The nanobody covers a largely acidic surface of the UPF0260 protein J057_22795 from Pseudomonadota, made of a stretch of strand, neighbouring loops and a short helix. None of these binders has been made or assayed, so all structures and binding effects are predictions.

The target sequence, possibly one domain of the protein, is MIAQIPFWQRKRFHEMSPAEWESLCDGCGKCCLTKLEDEDTGEVYYTDLACEYMDGDTCQCTVYSTRQQKVPDCIVLSPVVFGPDSMQDFHWLPRTCAYRLLAEDKPLPDWHPLVSGDPDSVHEAQVSVRYRTVSNAEVDEADWEEHIIHWVL

The starting nanobody is QVQLQESGGGLVQPGGSLRLSCTASESLSRFSKMGWYRQISGKERELVARIELIDGSTDYSDSVKGRFTITRDNTKNTVYLQMNSLKRGDTAVYYCNALDRRGGVNRLIWGQGTQVTVSS

Here is the predicted structure of the unmutated complex.
């Protein structure tokens, strides 16, 4: 029998169903980390400070359906962001993010839940932010730059 | 480029009052938070008061609660710090800041500071 080609290898982003699109997220939690811009260079740095609405155990948003009301500048990815006419640059996404990998024509890693069949494989591979964060609500913003990390690639 | 301009510092006797102003070069609607920090000579910069610009909620350090009040005037793009019952321990350089957030990326903007001296 010939194995069917997985949808993420045969479909363009615009051809995916909403369920297929959402399933690309590996659940790593990196997009919920607070990011800081260097005033002089414009360089963007990740911190270990997570959005207060991210569950540190599951790495999932606890207010997903209302997230833009709770966090007005919350990042929302859609197929349009990766289209040829997009004004946005996806280099700000972590290098392990499935949306970035597929936009760059790279395969999903073996630990990705779609490949492994196990939703916990992202955590077992130590790719996720699970147990590695502090809520950004608990740290004064003047101290945020002390929380810059370099392990998000 | 967003700028913050502080004013209102000066010399005051213990028990006196001052009002600090921090005027932004852009609308306050751009920021999620604005606040006042102070640096007492020989110590690290510390929070004095903060206001969430979306809902107006405020936060104060324990050392100033009941004596200092942070307010805003959106029409003047200005945040104020009313400082009452001033003590010698309030002597410091006071800095205004604002949290400018765009597309999930944060930039913390600081003013130049204004000196407050409480001395008899």
């Amino acid at each position: 029998m010939i194995a069917q080609i997985p949808f993420w290898q045969r479909k363009r982003f615009h051809e995916m169903s909403p369920a297929e699109w959402e399933s690309l997220c590996d659940g790593c939690g990196k997009c919920c980390l607070t990011k800081l811009e260097d005033e002089d260079t414009g360089e963007v740095y990740y911190t270990d400070l997570a959005c207060e609405y991210m569950d540190g155990d599951t790495c999932q948003c606890t207010v997903y359906s209302t997230r833009q009301q709770k966090v007005p500048d919350c990042i929302v990815l859609s197929p349009v962001v990766f289209g040829p006419d997009s004004m946005q640059d996806f280099h700000w996404l972590p290098r392990t993010c499935a949306y970035r990998l597929l936009a760059e024509d790279k395969p999903l890693p073996d630990w990705h839940p779609l490949v492994s069949g196990d939703p916990d494989s992202v955590h077992e591979a130590q790719v996720s932010v699970r147990y590695r964060t502090v809520s950004n609500a608990e740290v004064d913003e003047a101290d945020w730059e002390e929380h810059i990390i370099h392990w998000v690639l | 480029q967003v700028q913050l301009q502080e004013s209102g510092g000066g010399l005051v006797q213990p028990g006196g009052s001052l009002r600090l102003s921090c005027t932004a070069s852009e609308s306050l609607s751009r920021f999620s938070k604005m606040g006042w920090y102070r640096q007492i000579s020989g110590k690290e910069r510390e929070l004095v008061a903060r206001i969430e610009l979306i809902d107006g909620s405020t936060d104060y350090s324990d050392s100033v609660k009941g004596r200092f009040t942070i307010t805003r005037d959106n029409t003047k793009n200005t945040v104020y710090l009313q400082m009452n019952s001033l003590k010698r321990g309030d002597t410091a350089v006071y800095y205004c800041n604002a949290l400018d957030r765009r597309g999930g990326v944060n930039r913390l903007i600081w003013g130049q500071g204004t000196q407050v001296t409480v001395s008899s």

Both chains are numbered sequentially, without an antibody scheme. The binder's CDR3 runs along target K35 and E37, while CDR1, CDR2 and the framework meet the target from D140 to A142. Every substitution is in the binder, and each round starts from the current lead, initially this starting design.

We begin with R50→Y, R101→M and G104→Q. R50, in CDR2, forms salt bridges with target D140 and E141; in CDR3, R101 lies against target D73 and G104 hydrogen-bonds to it, backbone to backbone. The variant is predicted to bind far more weakly and has no reliable pose. Removing positive charge from an acidic site is a plausible cause, though the substitutions cannot be separated.

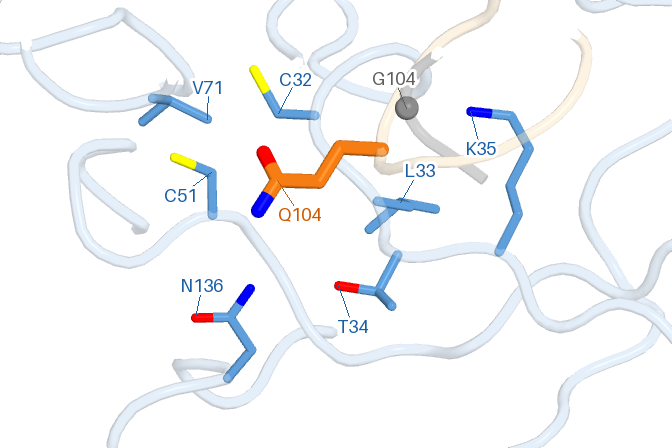
G104→Q near target T34 and K35, with the old side chain gray, the new one orange and target residues blue. In every panel, a dashed line is a polar contact in that particular model; only those that persist from model to model count as bonds in the text.

The next round combines L99→V, G104→A and N106→D in CDR3. L99 rests on target W144 and G104 bonds to D73. N106 pairs its backbone with target K35 and E37, adds a hydrogen bond to the K35 backbone, and also meets W144. By the model, binding becomes much less likely, and no placement is convincing. Aspartate may be at fault, since it replaces an amide donor with negative charge.

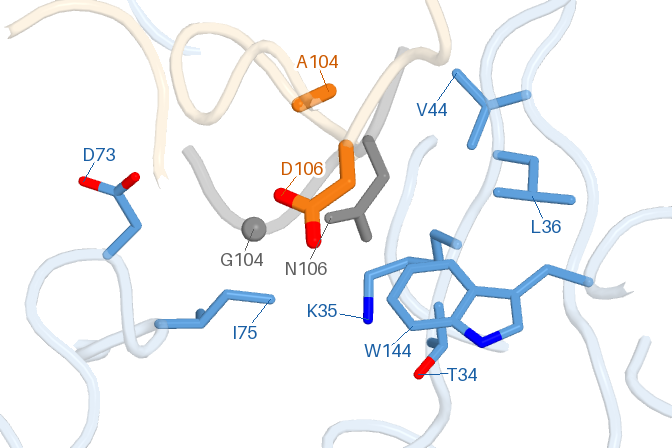
N106→D and G104→A, overlaid on the earlier pose, near target K35, D73 and W144.

L99→Y alone changes the leucine lying against target W144. It is predicted to impair binding severely, leaving no dependable pose. Aromatic rings often pair well with tryptophan, but this spot seems to suit leucine's particular size and shape.

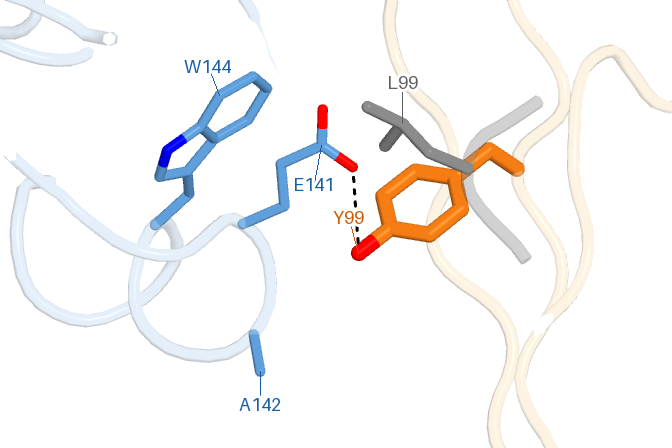
L99→Y beside target E141, A142 and W144.

Then come K33→R, D100→R and R101→T. K33, in CDR1, makes a salt bridge with target E141, D100 has no lasting target contact, and R101 leans on D73. This variant outperforms in silico and becomes the current lead. R33 keeps the bridge and also packs against E141, T101 still meets D73, and R100 stays uninvolved. Binder N97 gains a hydrogen bond to E141, while L108 leaves target A142. A fuller grip on E141 and a more positive binder may both help, but neither is isolated.

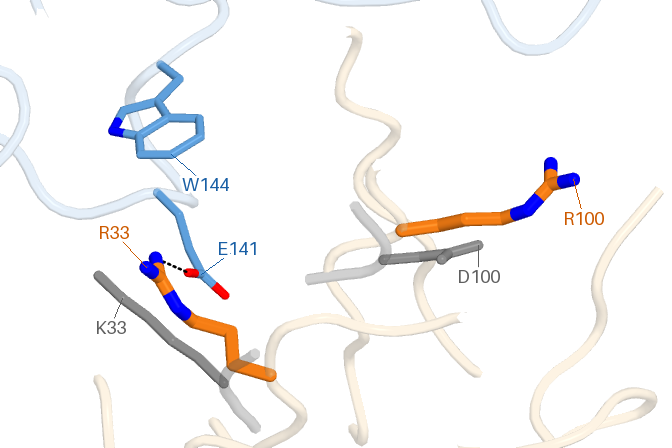
K33→R and D100→R with target E141 and W144.

R50→S, N106→Y and R107→K follow. R50 pairs with target D140 and E141, N106 binds the strand at K35 and E37, and R107, in CDR3, bridges to E37 and lies on E39. Predicted binding falls sharply, and the pose is uncertain. Serine cannot form a salt bridge and tyrosine lacks asparagine's amide, so either could be responsible.

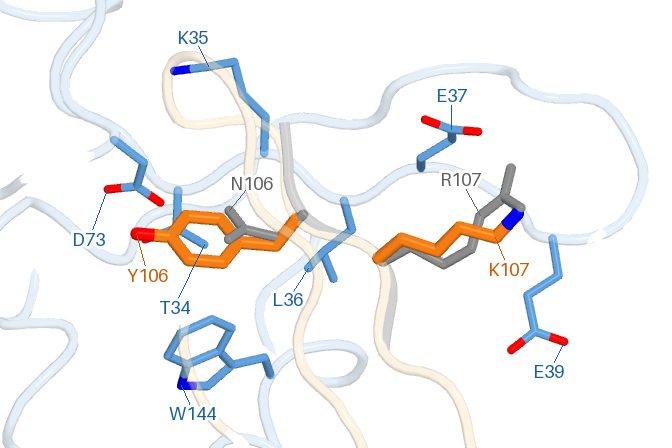
N106→Y and R107→K near target K35, E37, E39 and W144.

Another round tries R33→K, I54→L and N106→G. R33 holds target E141, I54 in CDR2 sits against P72, and N106 ties CDR3 to the strand. The design underperforms badly in silico, with no trustworthy placement. Lysine bridged to E141 in the starting design, so I suspect glycine more: it removes the side chain that meets W144 and may loosen the loop.

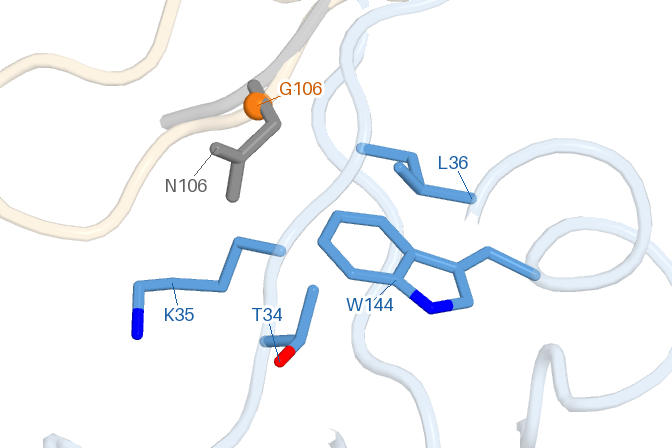
N106→G, overlaid on the earlier pose, beside target T34, K35, L36 and W144.

V105→I and L108→V are both in CDR3, where V105 contacts target E37, V44 and W92, and L108 contacts E141. Together they are predicted to strengthen binding, and both are carried forward. I105 keeps E37 and V44 but not W92, V108 only grazes E141 and W144, and R33 loses its packing on E141 while retaining the bridge. These thinner contacts do not explain the gain.

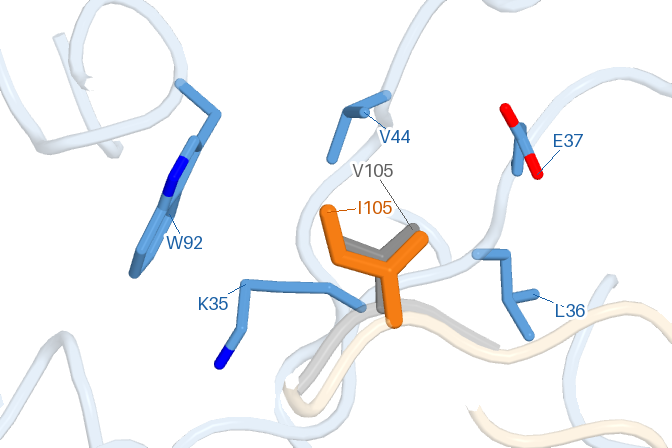
V105→I among target K35, E37, V44 and W92.

Next are R50→N, L99→F and G103→Y. R50 now bridges to target D140 alone, L99 rests on W144, and G103 in CDR3 brushes D73 and I75. The model makes this variant far less likely to bind and cannot place it reliably. Lost charge and added bulk are both candidate causes.

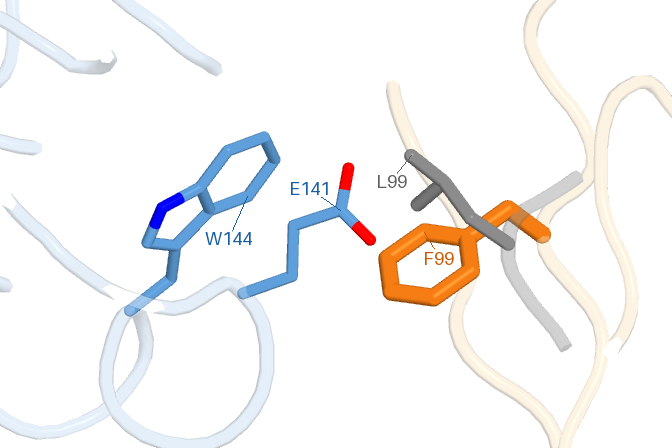
L99→F beside target E141 and W144.

With R33→H, I105→Y and V108→F, the substitutions fall on the bridge to target E141, the packing on E37 and V44, and a light contact with E141 and W144. They are predicted to weaken binding greatly, and no credible pose emerges. Histidine is short and mostly neutral, and the other new rings may crowd CDR3.

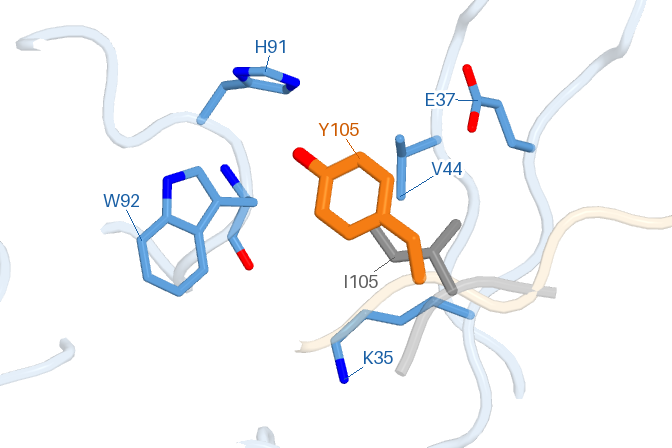
I105→Y among target K35, E37, V44, H91 and W92.

F31→L changes a CDR1 residue with no persistent target contact. The variant is more likely to bind, by the model, and takes over as the current lead. L31 makes no stable contact either, but binder I105 regains target W92. The effect is presumably indirect, perhaps through the way the loops settle together.

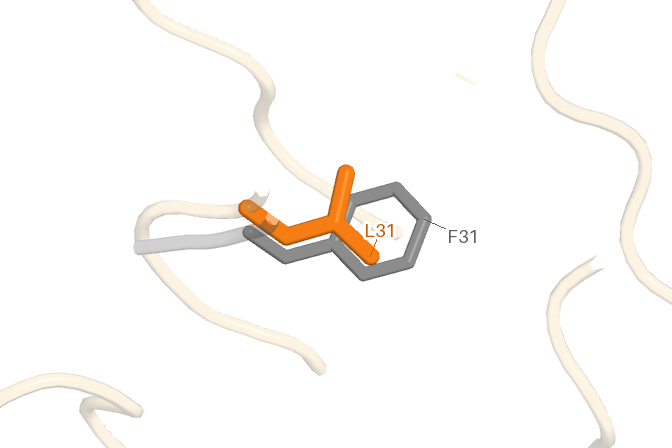
F31→L, with no target residue close enough to be drawn.

I54→A trims a side chain that only skims target P72. Predicted binding is essentially unchanged, so the current lead stays. Alanine loses that contact, which apparently contributes little.

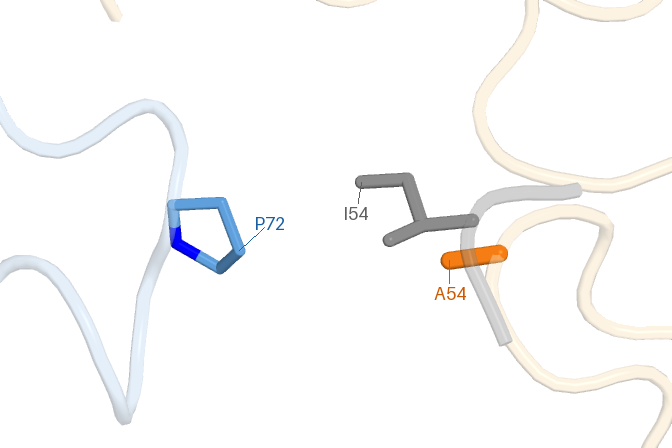
I54→A beside target P72.

G103→V puts a side chain where glycine lightly meets target D73, I75 and W92. In silico it does far worse, without a well-defined pose. The loop probably needs glycine's small size or backbone freedom, which would also fit the earlier variant carrying tyrosine here.

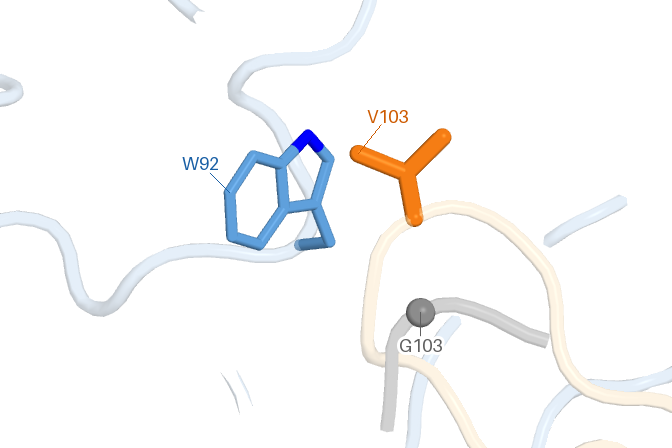
G103→V near target W92.

L99→F and T101→N alter the contacts with target W144 and D73, respectively. The pair is predicted to impair binding heavily, although a pose survives. F99 reaches E141 as well as W144, N101 keeps D73, and binder R107 gains packing on E37. However, N97 loses its hydrogen bond to E141 and I105 leaves W92. As tyrosine alone fared poorly at 99, the ring is the likelier cause, perhaps by displacing its neighbours.

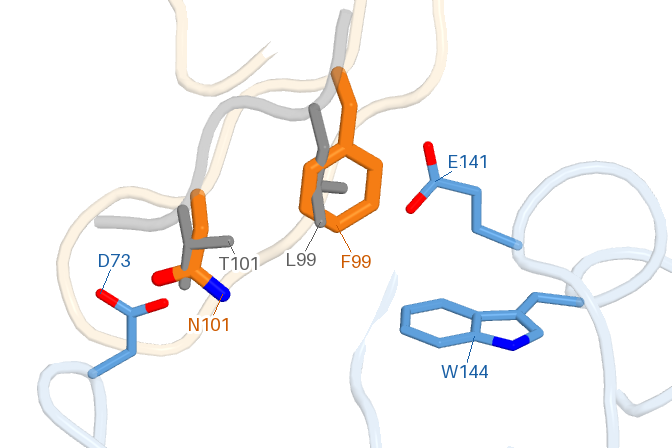
L99→F and T101→N with target D73, E141 and W144.

S32→K, I54→A and V108→I each replace a glancing contact: S32, in CDR1, with target D73, I54 with P72, and V108 with E141 and W144. The variant performs about the same in silico and is not kept. K32 forms a salt bridge with D73, I108 packs on E141 and W144, and A54 loses P72. The cost of desolvating the new charge pair may cancel its benefit.

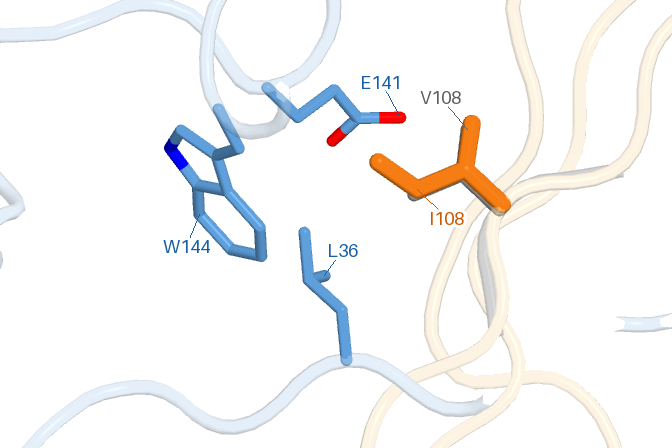
V108→I near target L36, E141 and W144.

R33→L swaps the arginine bridging to target E141 for an uncharged side chain. Binding is predicted to weaken drastically. L33 still packs on E141, as do binder V108 and Y37, but Y37 shifts its hydrogen bond from target D140 to E141, and I105 loses W92. Packing apparently cannot replace the positive partner that lysine or arginine gives this glutamate.

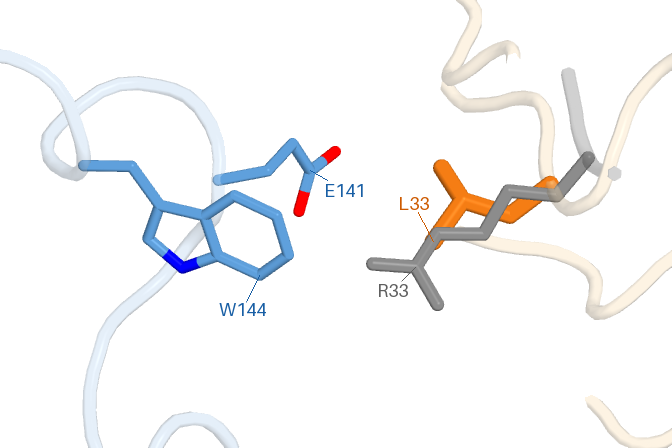
R33→L beside target E141 and W144.

The best design overall carries F31→L, K33→R, D100→R, R101→T, V105→I and L108→V. It far outperforms the start in silico, with a moderately confident interface.

Its sequence is QVQLQESGGGLVQPGGSLRLSCTASESLSRLSRMGWYRQISGKERELVARIELIDGSTDYSDSVKGRFTITRDNTKNTVYLQMNSLKRGDTAVYYCNALRTRGGINRVIWGQGTQVTVSS

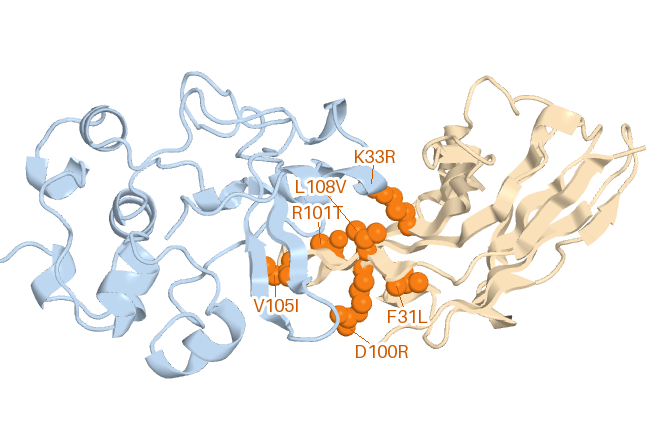
The final complex, with the target pale blue, the binder pale orange and side chains that differ from the start as orange spheres.

The predictions favor a binder that meets the target's acids with long, positive side chains: R33 for E141, R50 for D140 and R107 for E37, with hydrogen bonds from N97 to E141 and Y37 to D140. They favor N106 along the strand at K35 and E37, leucine at 99 against W144, and a branched aliphatic residue at 105 against V44 and W92. The evidence is clearest at 33, 99 and 103, since 50, 105, 106 and 107 changed only in combination. Position 54 tolerates trimming, and leucine is preferred to phenylalanine at 31, off the interface. Avoid neutralizing 33, placing an aromatic ring at 99, or adding bulk at G103; G104, also replaced only in combination, is safest left alone.